Q: What chemical problem does this site pose?

A: The target is a HIRAN domain-containing protein from Microbacterium, possibly just one domain of it. The site combines tryptophans and leucines on a helix with loops bearing both acidic and basic residues, so a binder has to cover greasy surface while accommodating nearby charges. All structures and outcomes here are computed, with nothing measured.

Q: The target sequence is: MPIWWERVRHLLSMSALDHSALPDLRELASTRVRVKGTQYRVHDPERGLAGDRLYVLRREPGNRRDPSAIAVYAEGRSIGYVSTVRAERMAPLLDQLGGAALVNGVGADADSIRLWVDLPEEDALRGFVRSYEPV

The starting design, a 66-residue minibinder, is: HHPGMSPEQYERWKRDMMRELESQLRILEEGLRHLEKEGSEEAKRVAKQVRKLMRKIRRLMRELQQ

Co-folded model of the target and the binder:
Amino acid sequence: MPIWWERVRHLLSMSALDHSALPDLRELASTRVRVKGTQYRVHDPERGLAGDRLYVLRREPGNRRDPSAIAVYAEGRSIGYVSTVRAERMAPLLDQLGGAALVNGVGADADSIRLWVDLPEEDALRGFVRSYEPV
Amino acid sequence: HHPGMSPEQYERWKRDMMRELESQLRILEEGLRHLEKEGSEEAKRVAKQVRKLMRKIRRLMRELQQ
């Protein structure tokens, strides 16, 4: 499947135009962790963007392998997943936020396949959820 | 959208949102060019969805510019 088609399909299937309505978790205390499952994306010609990036965490409750799965999105594409252990703890909290949220990511330079995401600490995320009012 | 943002936090948030929306428009514009070359009935249906999404993104960008 061509990369341009994959990107279009992802944008059409997600709430991409409502990024401004997503809860923004980037100011919460966080731990930087690797995005899992990124290896099959290493030949993407648009990689190599270093520095802080706007990523989206999106719940995949229909994921048959892992009902707690949390996908990581950048530029309209899934770029990998939160680890299973962390996802199991975060999934109920993310669900209370509506299933998606903005997080800080760190892109790779041209020579690296590693991507990173700043995951909110559990206590900070619980506090955010308690004060969150979806409208 | 987020109560409690300082003016500096809000300006950063706004810049980041604009950058994301611009990236989405570029992706959709490239996709639209491919769909229009194909010209099939399915491509025409998808192109209509893409144009609708592009209009919504442009509206959101205008709102962010105050």

Round one tries I27S. What happens?

A: The modelled interface deteriorates. Ile27, on the binder's first helix, rests against the target's Arg7 and Leu11, and with serine the binder has no reliable placement. The same round also includes K56D, which reverses a charge on the second helix, at a position with no steady contact. Lost hydrophobic cover is a plausible cause, but the two edits cannot be separated.

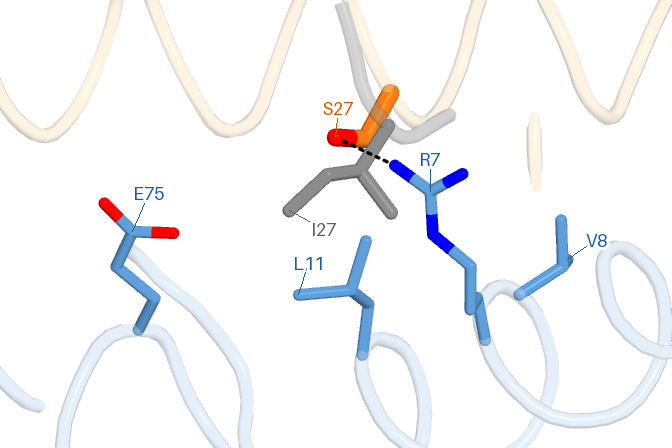
I27S near the target's Arg7, Val8, Leu11 and Glu75, with the old side chain gray, the new one orange and target residues blue. Only one of the repeated predictions is pictured each time, with dashes for its possible hydrogen bonds; the discussion ignores those that don't recur across predictions.

Q: What about D16Y + L21V?

A: The predicted effect is negative. The binder's Asp16 forms a salt bridge with the target's Arg26, which neutral tyrosine cannot reproduce, while the binder's Leu21 has no consistent partner. The variant's position on the target is uncertain, so the missing charge pair is only a suspect.

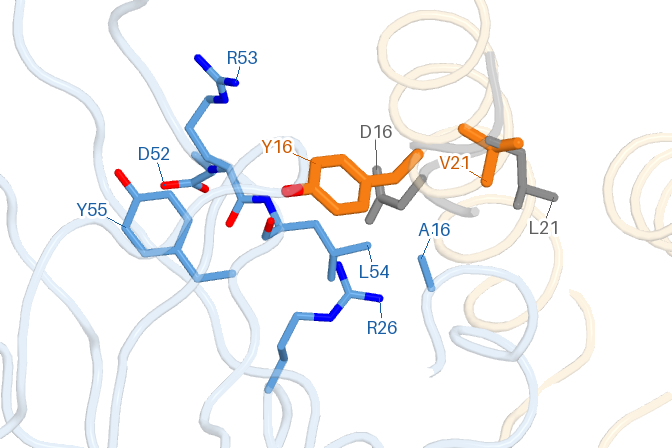
D16Y + L21V laid onto the earlier design's pose, with the target's Ala16, Arg26, Arg53 and Leu54.

Q: And W13Y alone?

A: It is expected to be a weaker binder. Trp13, on the binder's first helix, lies against the target's Ser20, and tyrosine yields no dependable arrangement. This single edit suggests that being aromatic is not enough, and that the broad indole ring matters.

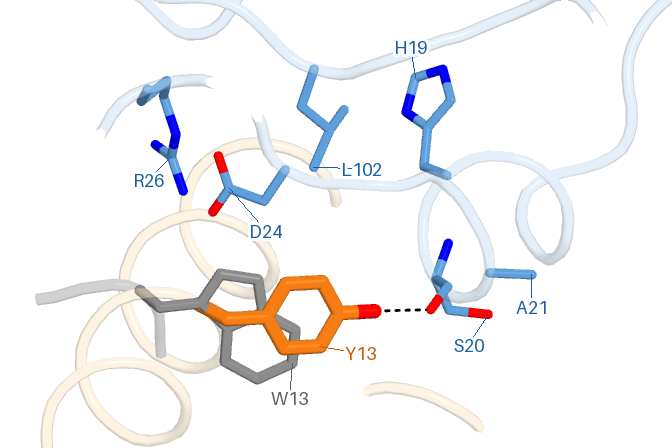
W13Y beside the target's His19, Ser20, Asp24 and Arg26.

Q: How does W13F + K56R fare?

A: The modelled interface deteriorates. Phenylalanine offers the target's Ser20 a smaller ring than tryptophan does, while arginine preserves the charge at binder position 56, which had no steady contact. The new contacts are unresolved. The result fits a preference for tryptophan without isolating it.

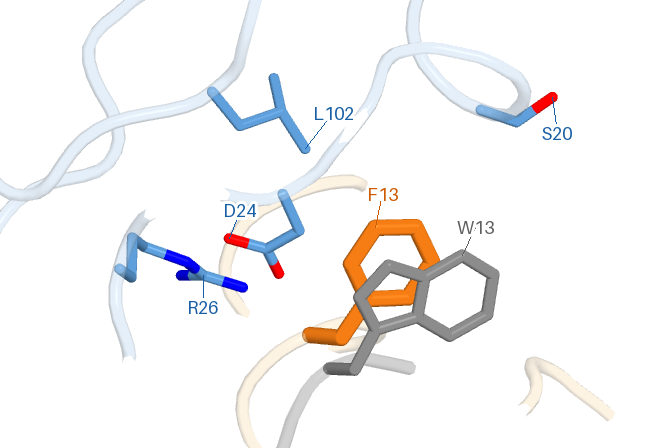
W13F with the target's Ser20, Asp24, Arg26 and Leu102.

Q: What does E20D + L53K do?

A: Its predicted effect is negative, and no convincing complex emerges. The binder's Glu20 leans on the target's His19, and aspartate shortens its reach. Leu53, on the binder's second helix, covers the target's Leu11 and Leu12, where lysine would bring charge to a nonpolar patch. Either could hurt.

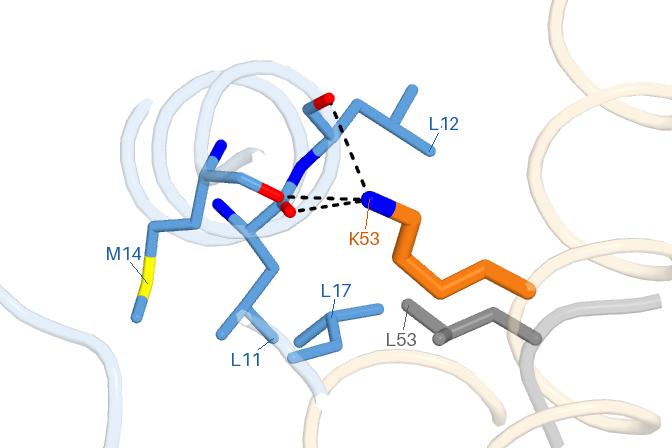
L53K near the target's Leu11, Leu12, Met14 and Leu17.

Q: And E20D by itself?

A: This too is expected to bind more weakly, and its placement is uncertain. The charge is unchanged, so the inference is that losing a methylene spoils the fit against the target's His19. Since this edit hurts on its own, the previous round says little about Lys53.

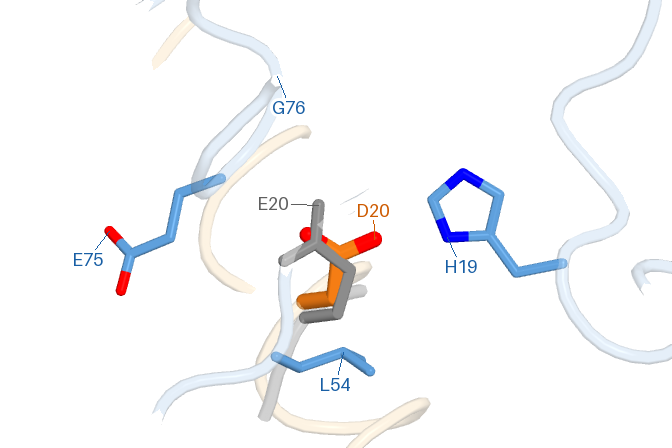
E20D among the target's His19, Leu54, Glu75 and Gly76.

Q: What comes of R12K + L28I?

A: The modelled interface gets worse. The binder's Arg12 pairs with the target's Glu27, despite sitting near the like-charged Arg26, and the binder's Leu28 meets the target's Leu11. Both edits keep the general chemistry while altering shape. With no trustworthy model of the new contacts, the cause remains open.

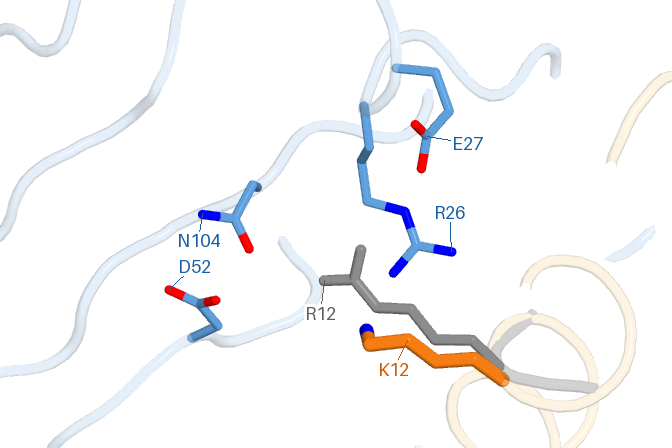
R12K laid onto the earlier design's pose, near the target's Arg26 and Glu27.

Q: How about L35F + L53Q?

A: A weaker binder is predicted, with no settled position on the target. The binder's Leu35 touches the target's Trp4, where phenylalanine may be too bulky. Glutamine at binder position 53 would offer a polar amide to the target's Leu11 and Leu12. Neither explanation is tested separately.

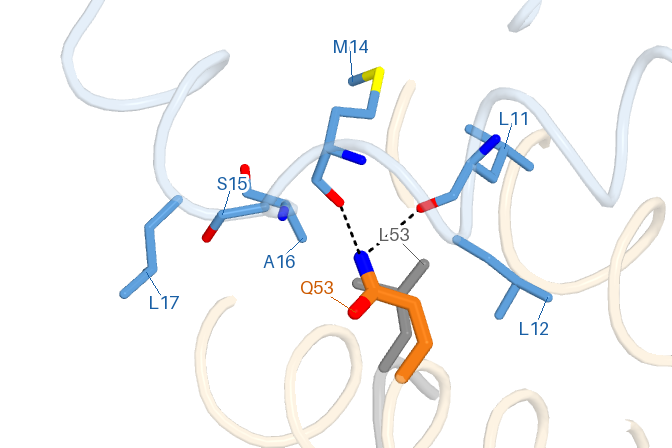
L53Q beside the target's Leu11, Leu12 and Ser15.

Q: What is the outcome of H2R?

A: The modelled interface improves. His2, in the binder's opening loop, rests on the target's Pro23, whereas arginine hydrogen-bonds to the backbone of the target's Ser20 and Leu22. Its length and hydrogen-bond donors probably suit the carbonyls there. The binder's Trp13 also gains contact with the target's Asp24. H2R is carried forward, making this the best design so far.

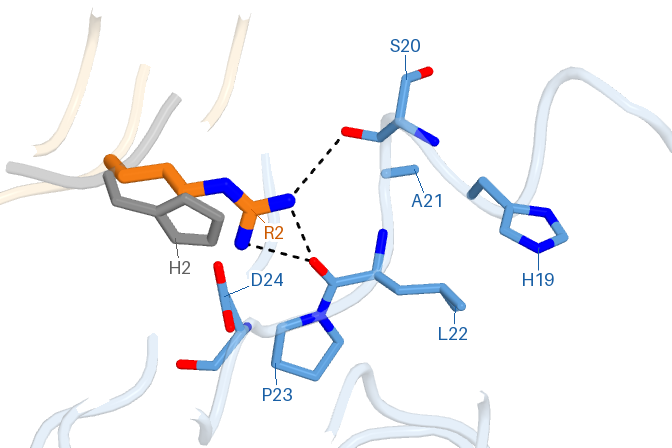
H2R alongside the target's Ser20, Leu22, Pro23 and Asp24.

Q: From there, what does R2A + D16S do?

A: The predicted effect is strongly negative, and the placement becomes unreliable. Alanine cannot make Arg2's hydrogen bonds to the target backbone, and serine gives up Asp16's salt bridge with the target's Arg26. Removing both polar anchors plausibly explains the size of the loss, though their shares are unknown.

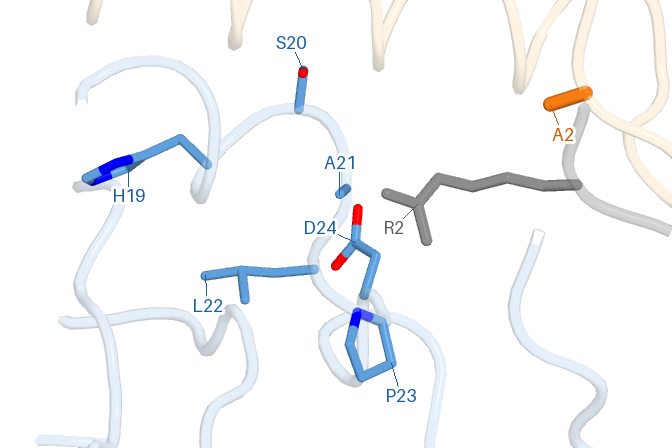
R2A laid onto the earlier design's pose, with the target's Ser20, Leu22 and Pro23.

Q: And W13F + H34R?

A: The modelled interface deteriorates sharply against the best design so far. The binder's Trp13 now spans the target's Ser20 and Asp24, while its His34 lies against the target's Trp4. The edits shrink one ring and replace the other with a flexible, charged chain. No credible complex shows which matters more.

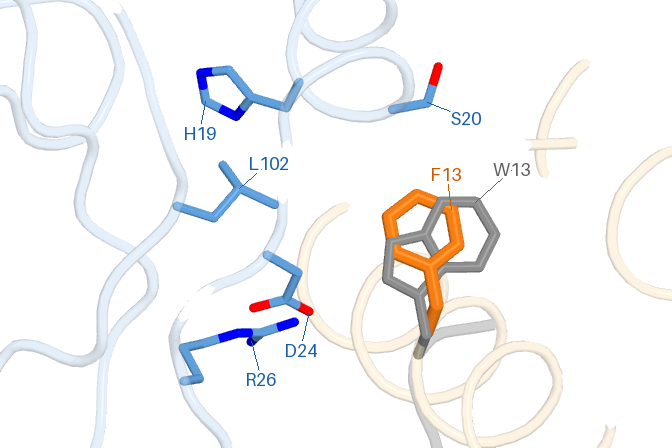
W13F near the target's His19, Ser20, Asp24 and Arg26.

Q: What happens with W13F + L60Y?

A: It is expected to be a weaker binder. Phe13 contacts the target's Leu102 in place of Ser20 and Asp24. On the binder's second helix, Leu60 had no steady partner, but Tyr60 touches the target's Ser20 and hydrogen-bonds to its backbone. The binder's Glu20, meanwhile, loses the target's His19. The new contacts apparently do not repay the lost ones.

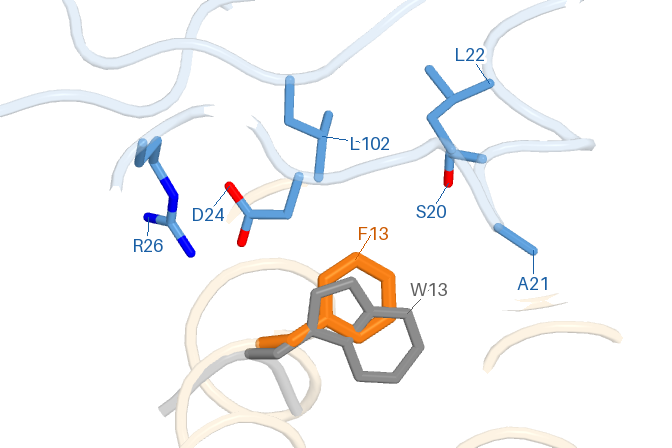
W13F with the target's Ser20, Asp24 and Leu102.

Q: How does L28M + V50I turn out?

A: The predicted effect is large and negative. The binder's Leu28 and Val50 sit against the target's Leu11 and Leu12, respectively. Both replacements remain hydrophobic, so a tight shape requirement is possible, but the variant cannot be placed with confidence and the contacts do not explain the drop.

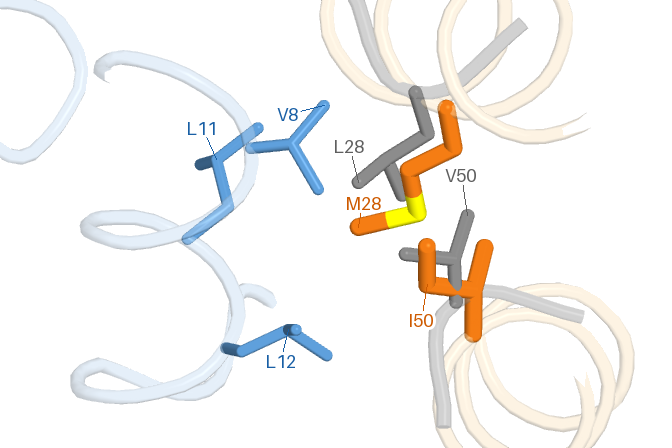
L28M + V50I beside the target's Val8, Leu11 and Leu12.

Q: What about W13N + E30V?

A: A much weaker binder is expected, with no dependable arrangement. Small, polar asparagine cannot match the surface that Trp13 presents to the target's Ser20 and Asp24. The binder's Glu30 only grazes the target's Trp4. Earlier rounds make position 13 the likelier cause, although valine, a poor helix former, may contribute.

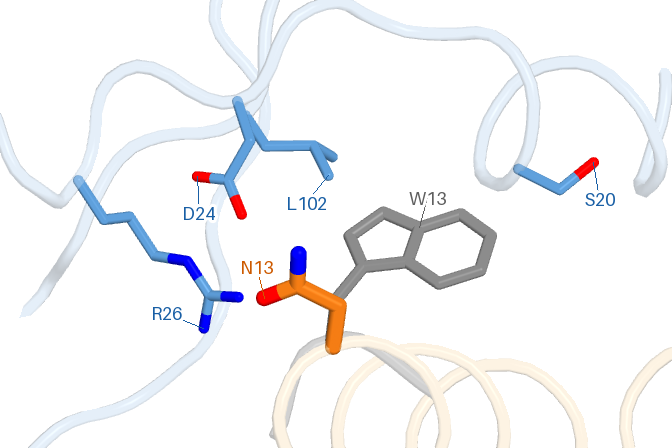
W13N laid onto the earlier design's pose, near the target's Ser20, Asp24 and Arg26.

Q: And R12W + L21W?

A: The modelled interface deteriorates. Tryptophan at binder position 12 removes the like-charge encounter with the target's Arg26, but also the salt bridge with Glu27. The other tryptophan adds bulk where Leu21 had no regular contact. The resulting geometry is uncertain, so neither edit can be singled out.

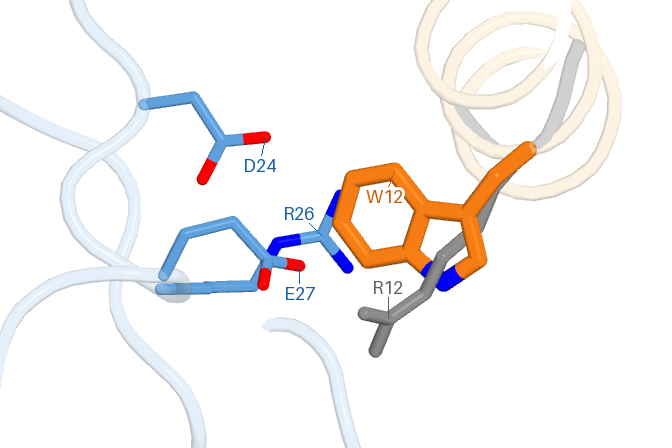
R12W laid onto the earlier design's pose, with the target's Asp24, Arg26 and Glu27.

Q: What does L21F + L60R give?

A: The predicted effect is positive. Neither binder leucine had a steady target contact. Arg60 now forms a salt bridge with the target's Asp18, while Phe21 brushes the target's Asp18 and Ser20. Giving that loop carboxylate a partner is an appealing explanation, but the gain belongs to the pair. Both edits join H2R in the best design so far.

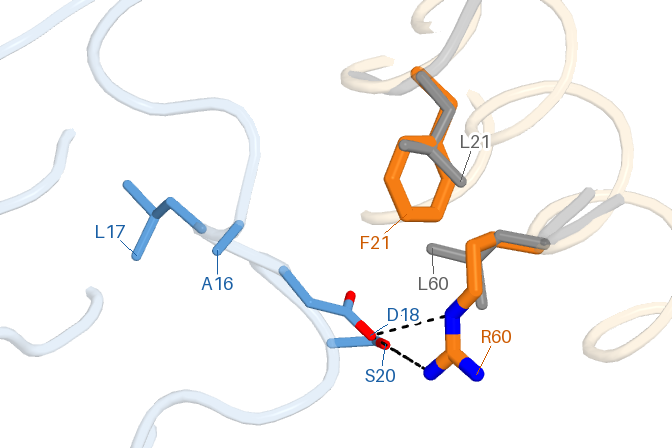
L21F + L60R near the target's Ala16, Leu17, Asp18 and Ser20.

Q: How does E20L + Q24H fare?

A: It is expected to be a much stronger binder, and both edits are kept. The binder's Leu20 retains Glu20's contact with the target's His19 and adds the target's Leu54. His24 keeps Gln24's contact with the target's Leu11, and packs against His19 where glutamine made a hydrogen bond. Together with the E20D result, this suggests that position 20 benefits from nonpolar surface more than from charge, though neither new edit is isolated.

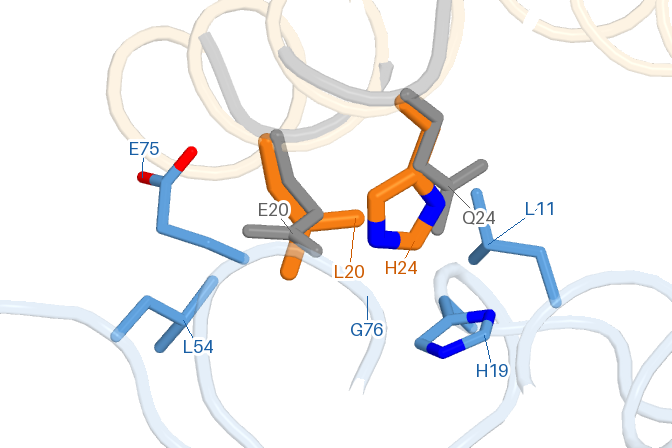
E20L + Q24H among the target's Leu11, His19, Leu54 and Glu75.

Q: Which design is best overall?

A: The one carrying H2R + E20L + L21F + Q24H + L60R. Its modelled interface is much improved over the start and is predicted with confidence.

Its sequence is: HRPGMSPEQYERWKRDMMRLFESHLRILEEGLRHLEKEGSEEAKRVAKQVRKLMRKIRRRMRELQQ

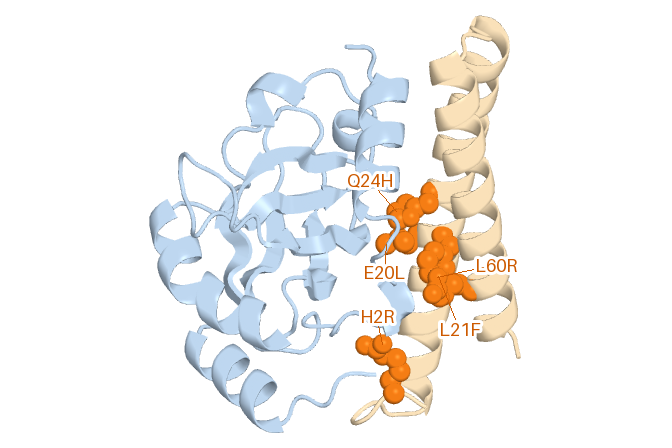
The final complex, with the target pale blue, the binder pale orange and side chains that differ from the start as orange spheres.

Q: So what does this target want from a binder?

A: The predictions favor close, mostly nonpolar cover for the target's helical patch. The binder's Ile27, Leu28, Val50 and Leu53 cover the target's Leu11 and Leu12, with His34 and Leu35 against Trp4, and Val46 against Trp5. Around the target's His19 and Ser20, they favor rings and hydrophobic chains, supplied by the binder's Trp13, Met17, Leu20, Phe21 and His24.

At the loops, they favor matched polar partners: binder Arg2 for the backbone of the target's Ser20 and Leu22, Asp16 for the target's Arg26, Arg12 for its Glu27, and Arg60 for its Asp18.

The predictions argue against a smaller side chain at binder position 13 and against aspartate at position 20. More tentatively, because those edits come in pairs, they disfavor removing salt bridges, placing polar groups on the leucine patch, and assuming that one hydrophobic shape can stand in for another.